# Mutating a nanobody against a DUF1488 family protein

The target is a DUF1488 family protein, or possibly one domain of it, and the binder is a 124-residue nanobody.

Target sequence: MNIYRHTFTAVCPNDAEVIVYSLEIRSPQMILVEHIKTATALIKEGYQEQIADELAERFGGDQVIKAVHQGVEIETVRLSG

Starting nanobody: QVQLVESGGGLVQPGGSLRLSCVASGFTFSTYSHLYMGWFRQAPGKEREGLSLISVRSDGRTSYSDSVKGRFTISRDNAKNTVYLQMNSLKPEDTAVYYCVAFIRDSGGNYLYWGQGTQVTVSS

Predicted structure:
């Protein structure tokens, strides 16, 4: 079991605010660090739930992304299985 | 044996265009349920930079770095096991070695394959 943690940014489509996302992936399979870095760097815009769906499909495992939107902290969980 | 082979690099003047090709062998694009292909570049003295990714097996969703968005276009031809990078409005800053990459996820794990690279030089 590996736990991967990474921070990236993307623009909120609703108000064009740059949002900082904290990603955690818990995976029994090895995930390539270069793929995590590249895929998250290339996410430029999206709603938090859409970003969560994309990362869940791409990497699998149990995932949590956290961000603050207009002062409200949102934690989005996607579980494999 | 998986191989990625780039072609289409060369010398071009500023404002010009090039089209890079990356042919995959040792698998077909239909082999893996999760296949993502893309392009990186590395200029002398700089870190390797991810430019673009395409989801090959699913809906063909593409993504681009800010440095190339609007100028470069990634595409695929699954019948030819090939991805392309159309590079327009080239600048001297685009001078680099360009690498094709494949990210593969299957039941056995995650795999990364790199091509050999092709040189692109933008100079008057």
């Amino acid at each position: 079991m590996n736990i991967y943690r990474h921070t990236f940014t993307a623009v909120c489509p609703n108000d064009a605010e740059v949002i900082v996302y904290s990603l955690e992936i818990r995976s029994p399979q090895m995930i390539l660090v270069e793929h995590i870095k590249t895929a998250t760097a290339l996410i430029k815009e999206g709603y938090q739930e859409q970003i969560a769906d994309e990362l869940a499909e791409r990497f699998g495992g149990d995932q949590v992304i956290k961000a603050v939107h207009q002062g409200v902290e949102i934690e989005t969980v996607r579980l494999s299985g | 044996q998986v191989q990625l082979v780039e072609s289409g690099g060369g010398l071009v003047q500023p404002g010009g265009s090039l089209r890079l090709s990356c042919v995959a062998s040792g698998f077909t694009f239909s082999t893996y349920s999760h296949l993502y292909m893309g392009w990186f570049r590395q200029a002398p003295g700089k870190e390797r930079e991810g430019l673009s990714l395409i989801s090959v097996r699913s809906d063909g969703r593409t993504s681009y770095s800010d440095s190339v968005k609007g100028r470069f276009t990634i595409s695929r031809d699954n019948a030819k096991n090939t991805v392309y990078l159309q590079m327009n409005s080239l600048k001297p800053e685009d001078t680099a070695v360009y690498y094709c990459v494949a990210f593969i996820r299957d039941s056995g794990g995650n795999y990364l394959y790199w091509g050999q690279g092709t040189q692109v030089t933008v100079s008057s």

The site is mostly helical. One stretch of the target presents Glu34, His35, Thr38, Ala39 and Leu42, another presents Glu54, Glu57, Arg58 and Phe59, and the loop between them carries Lys44 and Glu45. Numbering is sequential along each chain and follows no antibody scheme.

Nothing here is measured: all structures and outcomes are computed predictions. Each round mutates the parent sequence, meaning the best design so far.

## Round 1: R61L

Binder Arg61, in CDR2, forms a salt bridge with target Glu54. Is the R61L variant worse at binding than the parent sequence?

Prediction: Yes, worse. The variant cannot be placed on the target with confidence. Leucine has no charge to pair with Glu54, which probably accounts for the loss.

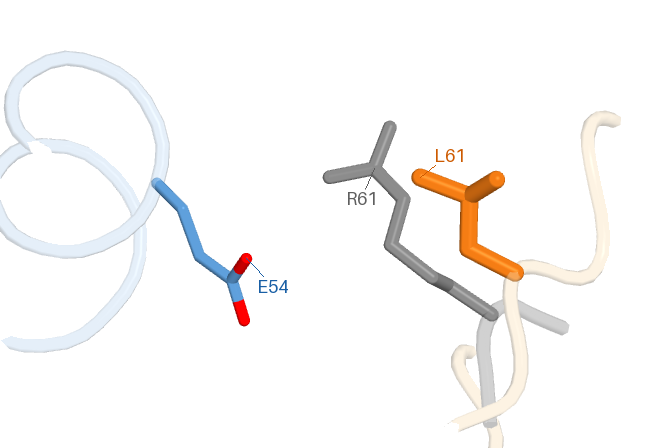
R61L beside target Glu54, with the old side chain in gray, the new one in orange and the target in blue. Here and below, any dashes link polar atoms that lie close in one sampled model; the text counts only contacts that most of the models share.

## Round 2: F103N

Binder Phe103, in CDR3, rests against target Glu34 and His35. Does F103N leave affinity intact?

Prediction: No, affinity drops. No reliable binding arrangement emerges. Small, polar asparagine is likely a poor substitute for the ring's broad nonpolar surface.

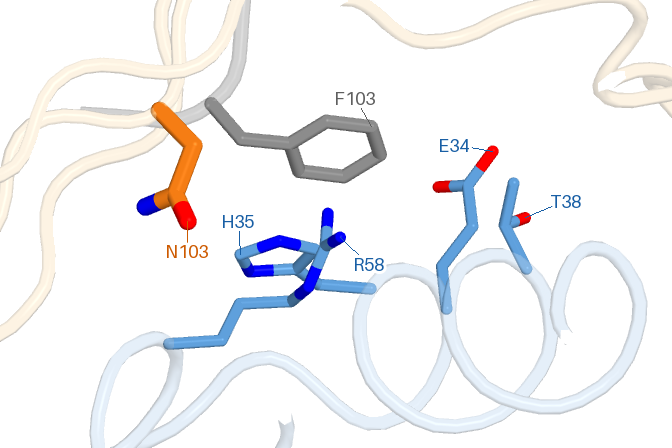
F103N with target Glu34, His35, Thr38 and Arg58.

## Round 3: F103M

Methionine now replaces the same ring beside target Glu34 and His35. Does the F103M variant gain or lose affinity?

Prediction: Neither; affinity is about the same. The binder shifts, and Met103 lies against target His35, Thr38, Ala39 and Leu42. Among other changes, binder Arg48 gains a salt bridge to target Glu34, while binder Phe40 loses contact with that glutamate. Gains and losses seem to cancel, and the parent sequence keeps Phe103.

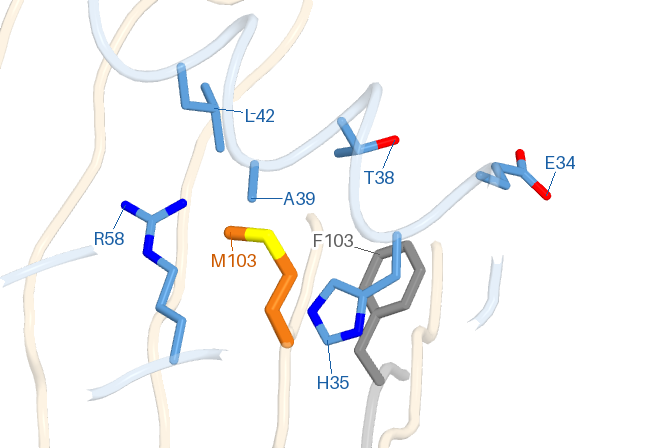
F103M with target Glu34, His35, Thr38, Ala39, Leu42 and Arg58.

## Round 4: F103K

This mutation puts a positive charge where binder Phe103 meets target Glu34 and His35. Is binding gained or reduced with F103K?

Prediction: Reduced. The binder's placement becomes uncertain, despite the nearby glutamate. Together with asparagine and methionine, lysine suggests that this position needs a nonpolar side chain.

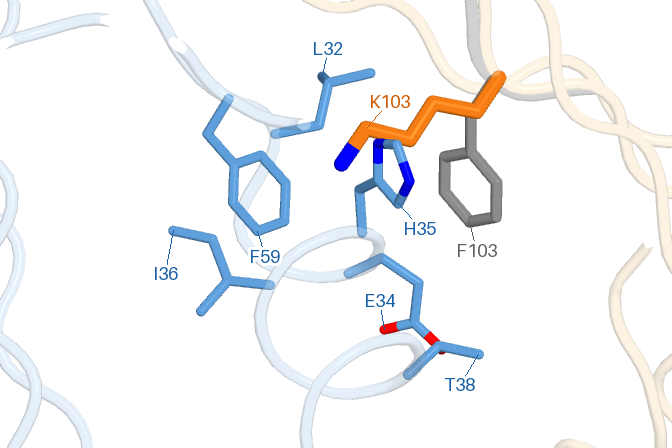
F103K laid onto the parent's pose, with target residues including Glu34, His35 and Thr38.

## Round 5: L53Q

Binder Leu53, in CDR2, contacts target Thr38, Ala39 and Leu42. Does the L53Q variant bind less well than the parent sequence?

Prediction: No, it binds far better, and L53Q enters the parent sequence. In a shifted pose, Gln53 still touches target Leu42 and hydrogen-bonds to its backbone, as well as to target Glu54 and Arg58. An amide can both donate and accept hydrogen bonds, which plausibly suits this border between nonpolar and charged surface.

Binder Tyr36 also gains contact with target Glu54 and a hydrogen bond to Glu57. These gains appear to outweigh the losses, which include the salt bridge from binder Asp66 to target Lys44.

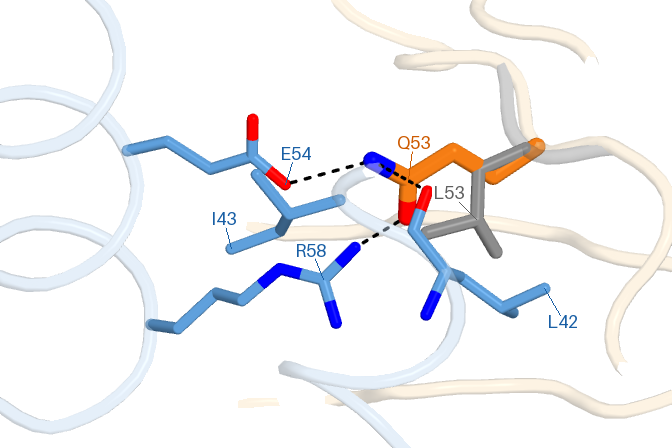
L53Q with the old binder laid onto the new pose, beside target Leu42, Ile43, Glu54 and Arg58.

## Round 6: Y36I

Binder Tyr36, in CDR1, now lies against target Glu54, Glu57 and Arg58 and hydrogen-bonds to Glu57. Is affinity preserved with Y36I?

Prediction: No, it falls. Ile36 retains only the Arg58 contact, probably because it is too short to reach the glutamates and has no hydroxyl to offer them.

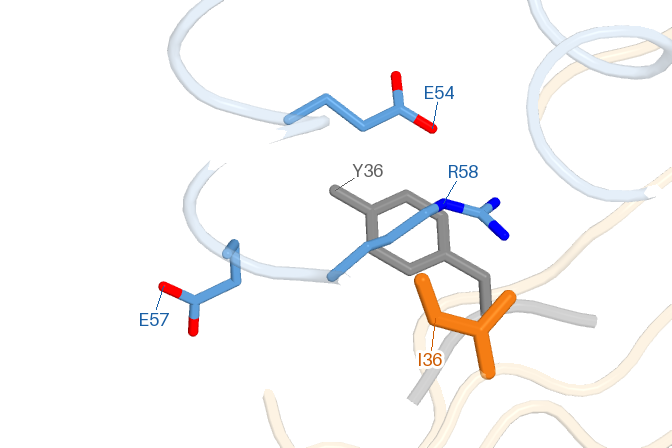
Y36I with target Glu54, Glu57 and Arg58.

## Round 7: V56A

Binder Val56, in CDR2, makes no consistent contact with the target. Does V56A raise or lower affinity?

Prediction: Neither; affinity is essentially unchanged. Alanine does not engage the target either, so trimming this side chain seems to cost the interface nothing. The parent sequence keeps valine.

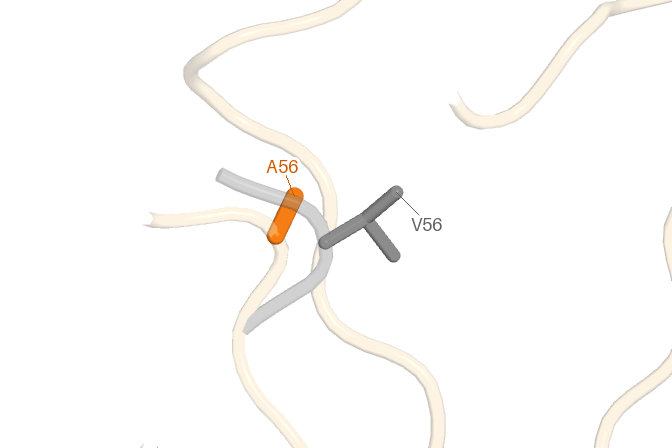
V56A, with no target residue close enough to draw.

## Round 8: I104V

Binder Ile104, in CDR3, only grazes target His35. Is binding strengthened or weakened by I104V?

Prediction: Neither, and the mutation is not kept. Val104 has no lasting target contact. Binder Asn110 gains a backbone hydrogen bond to target His35, while binder Trp114 loses its bond to target Glu34, perhaps an even trade.

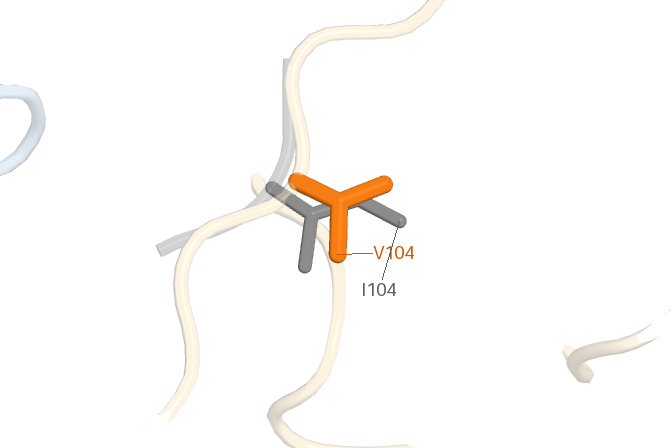
I104V, with no target residue within drawing range.

## Round 9: G38W

Binder Gly38, in CDR1, lightly brushes target Leu42. Is the G38W variant a poorer binder than the parent sequence?

Prediction: Yes, far poorer. The modelled complex has no dependable pose. Glycine has no side chain, and a large indole in its place probably collides with the target or with neighbouring binder residues.

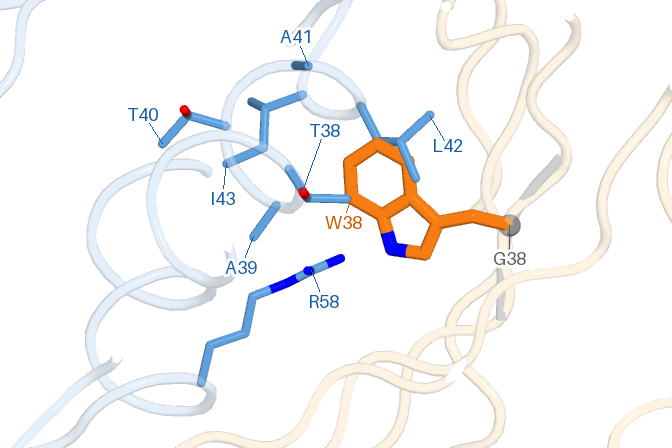
G38W laid onto the parent's pose, with target residues including Thr38, Ala39, Leu42 and Arg58.

## Round 10: Y36L

Leucine replaces binder Tyr36, which spans target Glu54, Glu57 and Arg58. Does affinity hold up with Y36L?

Prediction: No, it drops. Leu36 touches only Arg58. Binder Arg61 also loses its salt bridge to target Glu54, although binder Asn110 gains a backbone hydrogen bond to target His35. Both aliphatic replacements point to a need for tyrosine's ring, its hydroxyl or both.

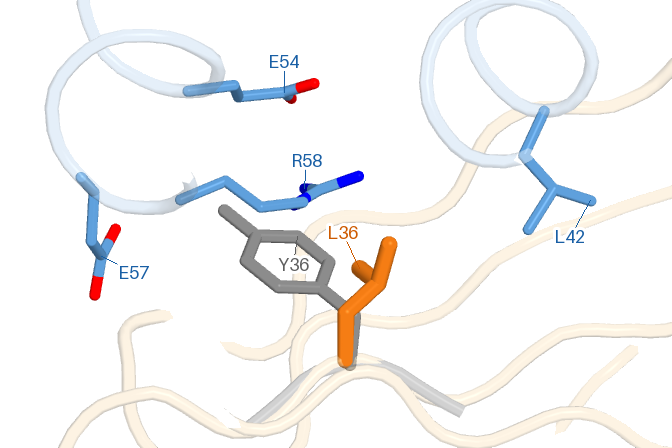
Y36L with target Leu42, Glu54, Glu57 and Arg58.

## Round 11: G38I

Branched isoleucine replaces binder Gly38, which is just within reach of target Leu42. Does the G38I variant gain or lose affinity?

Prediction: It loses a great deal. No convincing pose is found. Isoleucine would normally be a good partner for leucine, so lack of room is a likelier cause than mismatched chemistry.

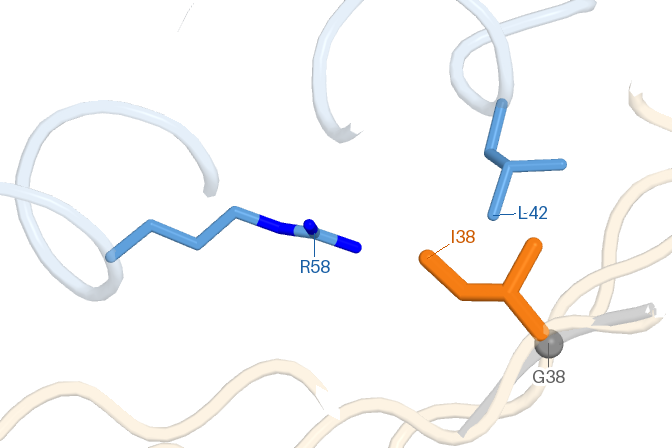
G38I laid onto the parent's pose, beside target Leu42 and Arg58.

## Round 12: S33R

Binder Ser33, in CDR1, makes marginal contact with target Glu57. Is binding gained or reduced with S33R?

Prediction: Neither; it is comparable, and serine stays. Arg33 also just skims Glu57, forming no salt bridge. An opposite charge apparently adds little unless the geometry lets the two groups pair.

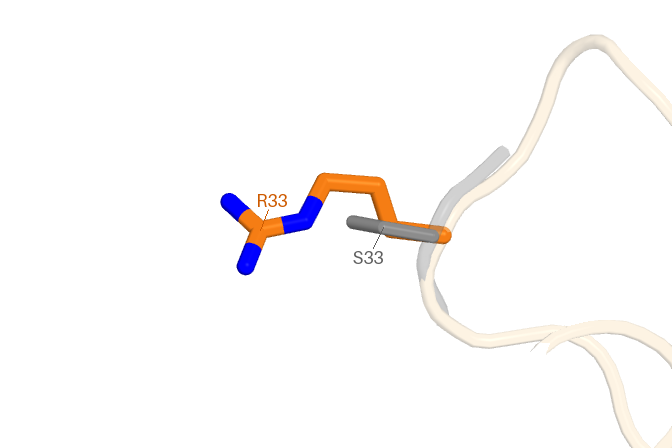
S33R, with no target residue near enough to show.

## Round 13: Q53Y

Binder Gln53 touches target Leu42 and hydrogen-bonds to its backbone and to Glu54 and Arg58. Is the Q53Y variant worse at binding than the parent sequence?

Prediction: Yes, worse. Tyr53 contacts Leu42 and Glu54 and keeps a hydrogen bond to Glu54, but those to Arg58 and the Leu42 backbone disappear. Binder Ser63 loses its bond to that backbone too. A hydroxyl on a rigid ring seems unable to reproduce the amide's network.

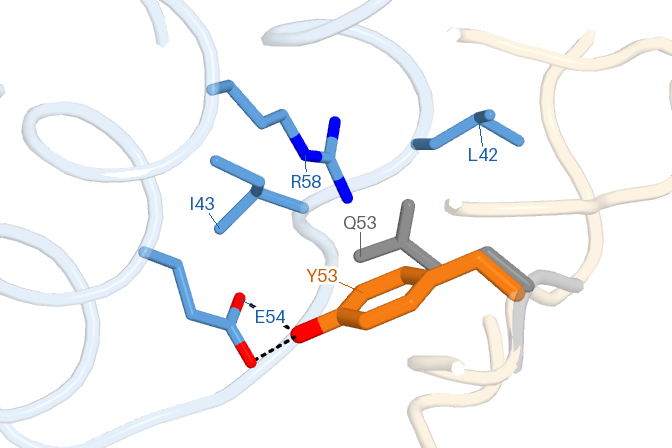
Q53Y with target Leu42, Ile43, Glu54 and Arg58.

## Round 14: L112H

Binder Leu112, in CDR3, sits against target Glu34, His35 and Thr38. Does L112H leave affinity intact?

Prediction: Yes, it is about the same, and the parent sequence keeps leucine. His112 holds these contacts and adds a hydrogen bond to His35. Losses elsewhere, including the bond from binder Trp114 to target Glu34, may offset it.

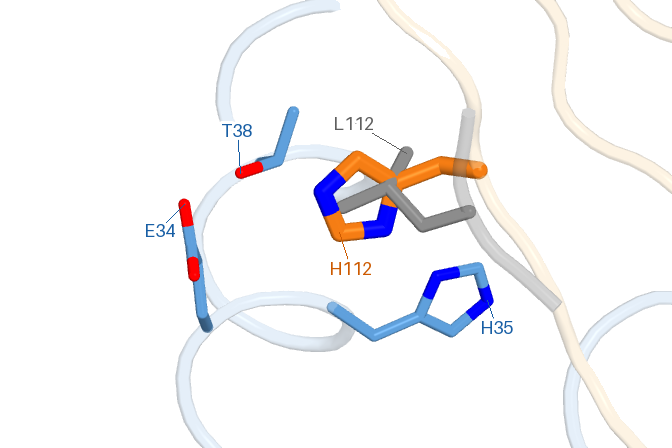
L112H with target Glu34, His35 and Thr38.

## Round 15: G38M

Unbranched methionine replaces binder Gly38 at its faint contact with target Leu42. Does the G38M variant gain or lose affinity?

Prediction: It loses heavily. The binder again has no trustworthy placement. Even a flexible side chain fails here, supporting the idea that space is tight.

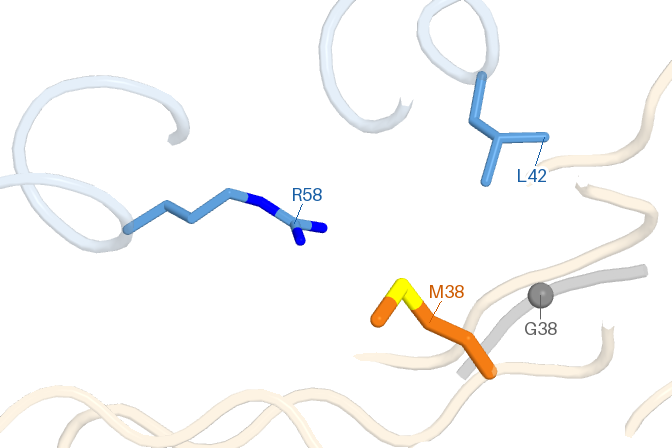
G38M with target Leu42 and Arg58.

## Round 16: F103M

With Gln53 in the parent sequence, binder Phe103 contacts target His35, Thr38, Ala39, Leu42 and Arg58. Is binding gained or reduced with F103M in this setting?

Prediction: Gained, by a wide margin, and the mutation is kept. Met103 retains these contacts except Arg58. Binder Val101 now meets target Thr38, while binder Tyr36 stops packing against target Glu57 but still hydrogen-bonds to it.

The contacts alone do not explain so large a gain. Flexible methionine may fit the helix better than a rigid ring in the pose adopted with Gln53. The same mutation is neutral in round 3, so its predicted benefit depends on position 53.

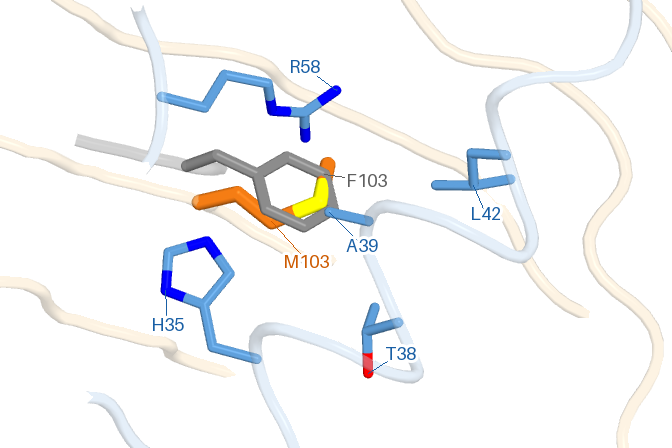
F103M with target His35, Thr38, Ala39, Leu42 and Arg58.

## The final design: L53Q+F103M

The best design overall is L53Q+F103M. It is predicted to bind far better than the starting nanobody, and its interface is modelled with confidence.

Final sequence: QVQLVESGGGLVQPGGSLRLSCVASGFTFSTYSHLYMGWFRQAPGKEREGLSQISVRSDGRTSYSDSVKGRFTISRDNAKNTVYLQMNSLKPEDTAVYYCVAMIRDSGGNYLYWGQGTQVTVSS

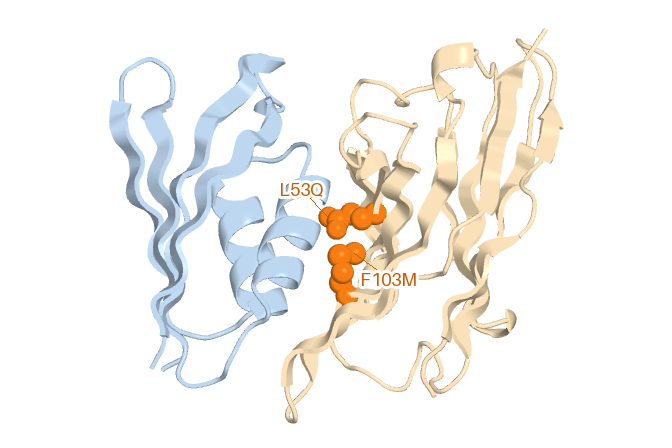
The whole final complex, with the target in pale blue, the binder in pale orange and the side chains of L53Q+F103M as orange spheres.

## What this target wants from a binder

The predictions favor polar partners for the target's charged patch at Glu54, Glu57 and Arg58. Glutamine at binder position 53 links that patch to target Leu42 and outperforms leucine and tyrosine. Tyrosine at binder position 36 is preferred to isoleucine or leucine, and arginine at 61 is preferred to leucine in the starting design, although its salt bridge is not among the final contacts.

Against target His35, Thr38, Ala39 and Leu42, they favor a nonpolar side chain at binder position 103, especially methionine once Gln53 is present. Binder position 112 accepts leucine or histidine. Several unmutated binder residues also support the modelled interface: Phe40 and Trp114 rest on target Thr38, Arg48 and Lys69 pair with target Glu34 and Glu45 respectively, and Arg105 bonds to the target backbone at Ala56 and Glu57.

The predictions argue most strongly against bulk at binder position 38, where glycine far outperforms every replacement tried, and they also disfavor asparagine or lysine at 103. The mutations tried at binder positions 33, 56 and 104, which have little or no target contact, make little difference to predicted binding.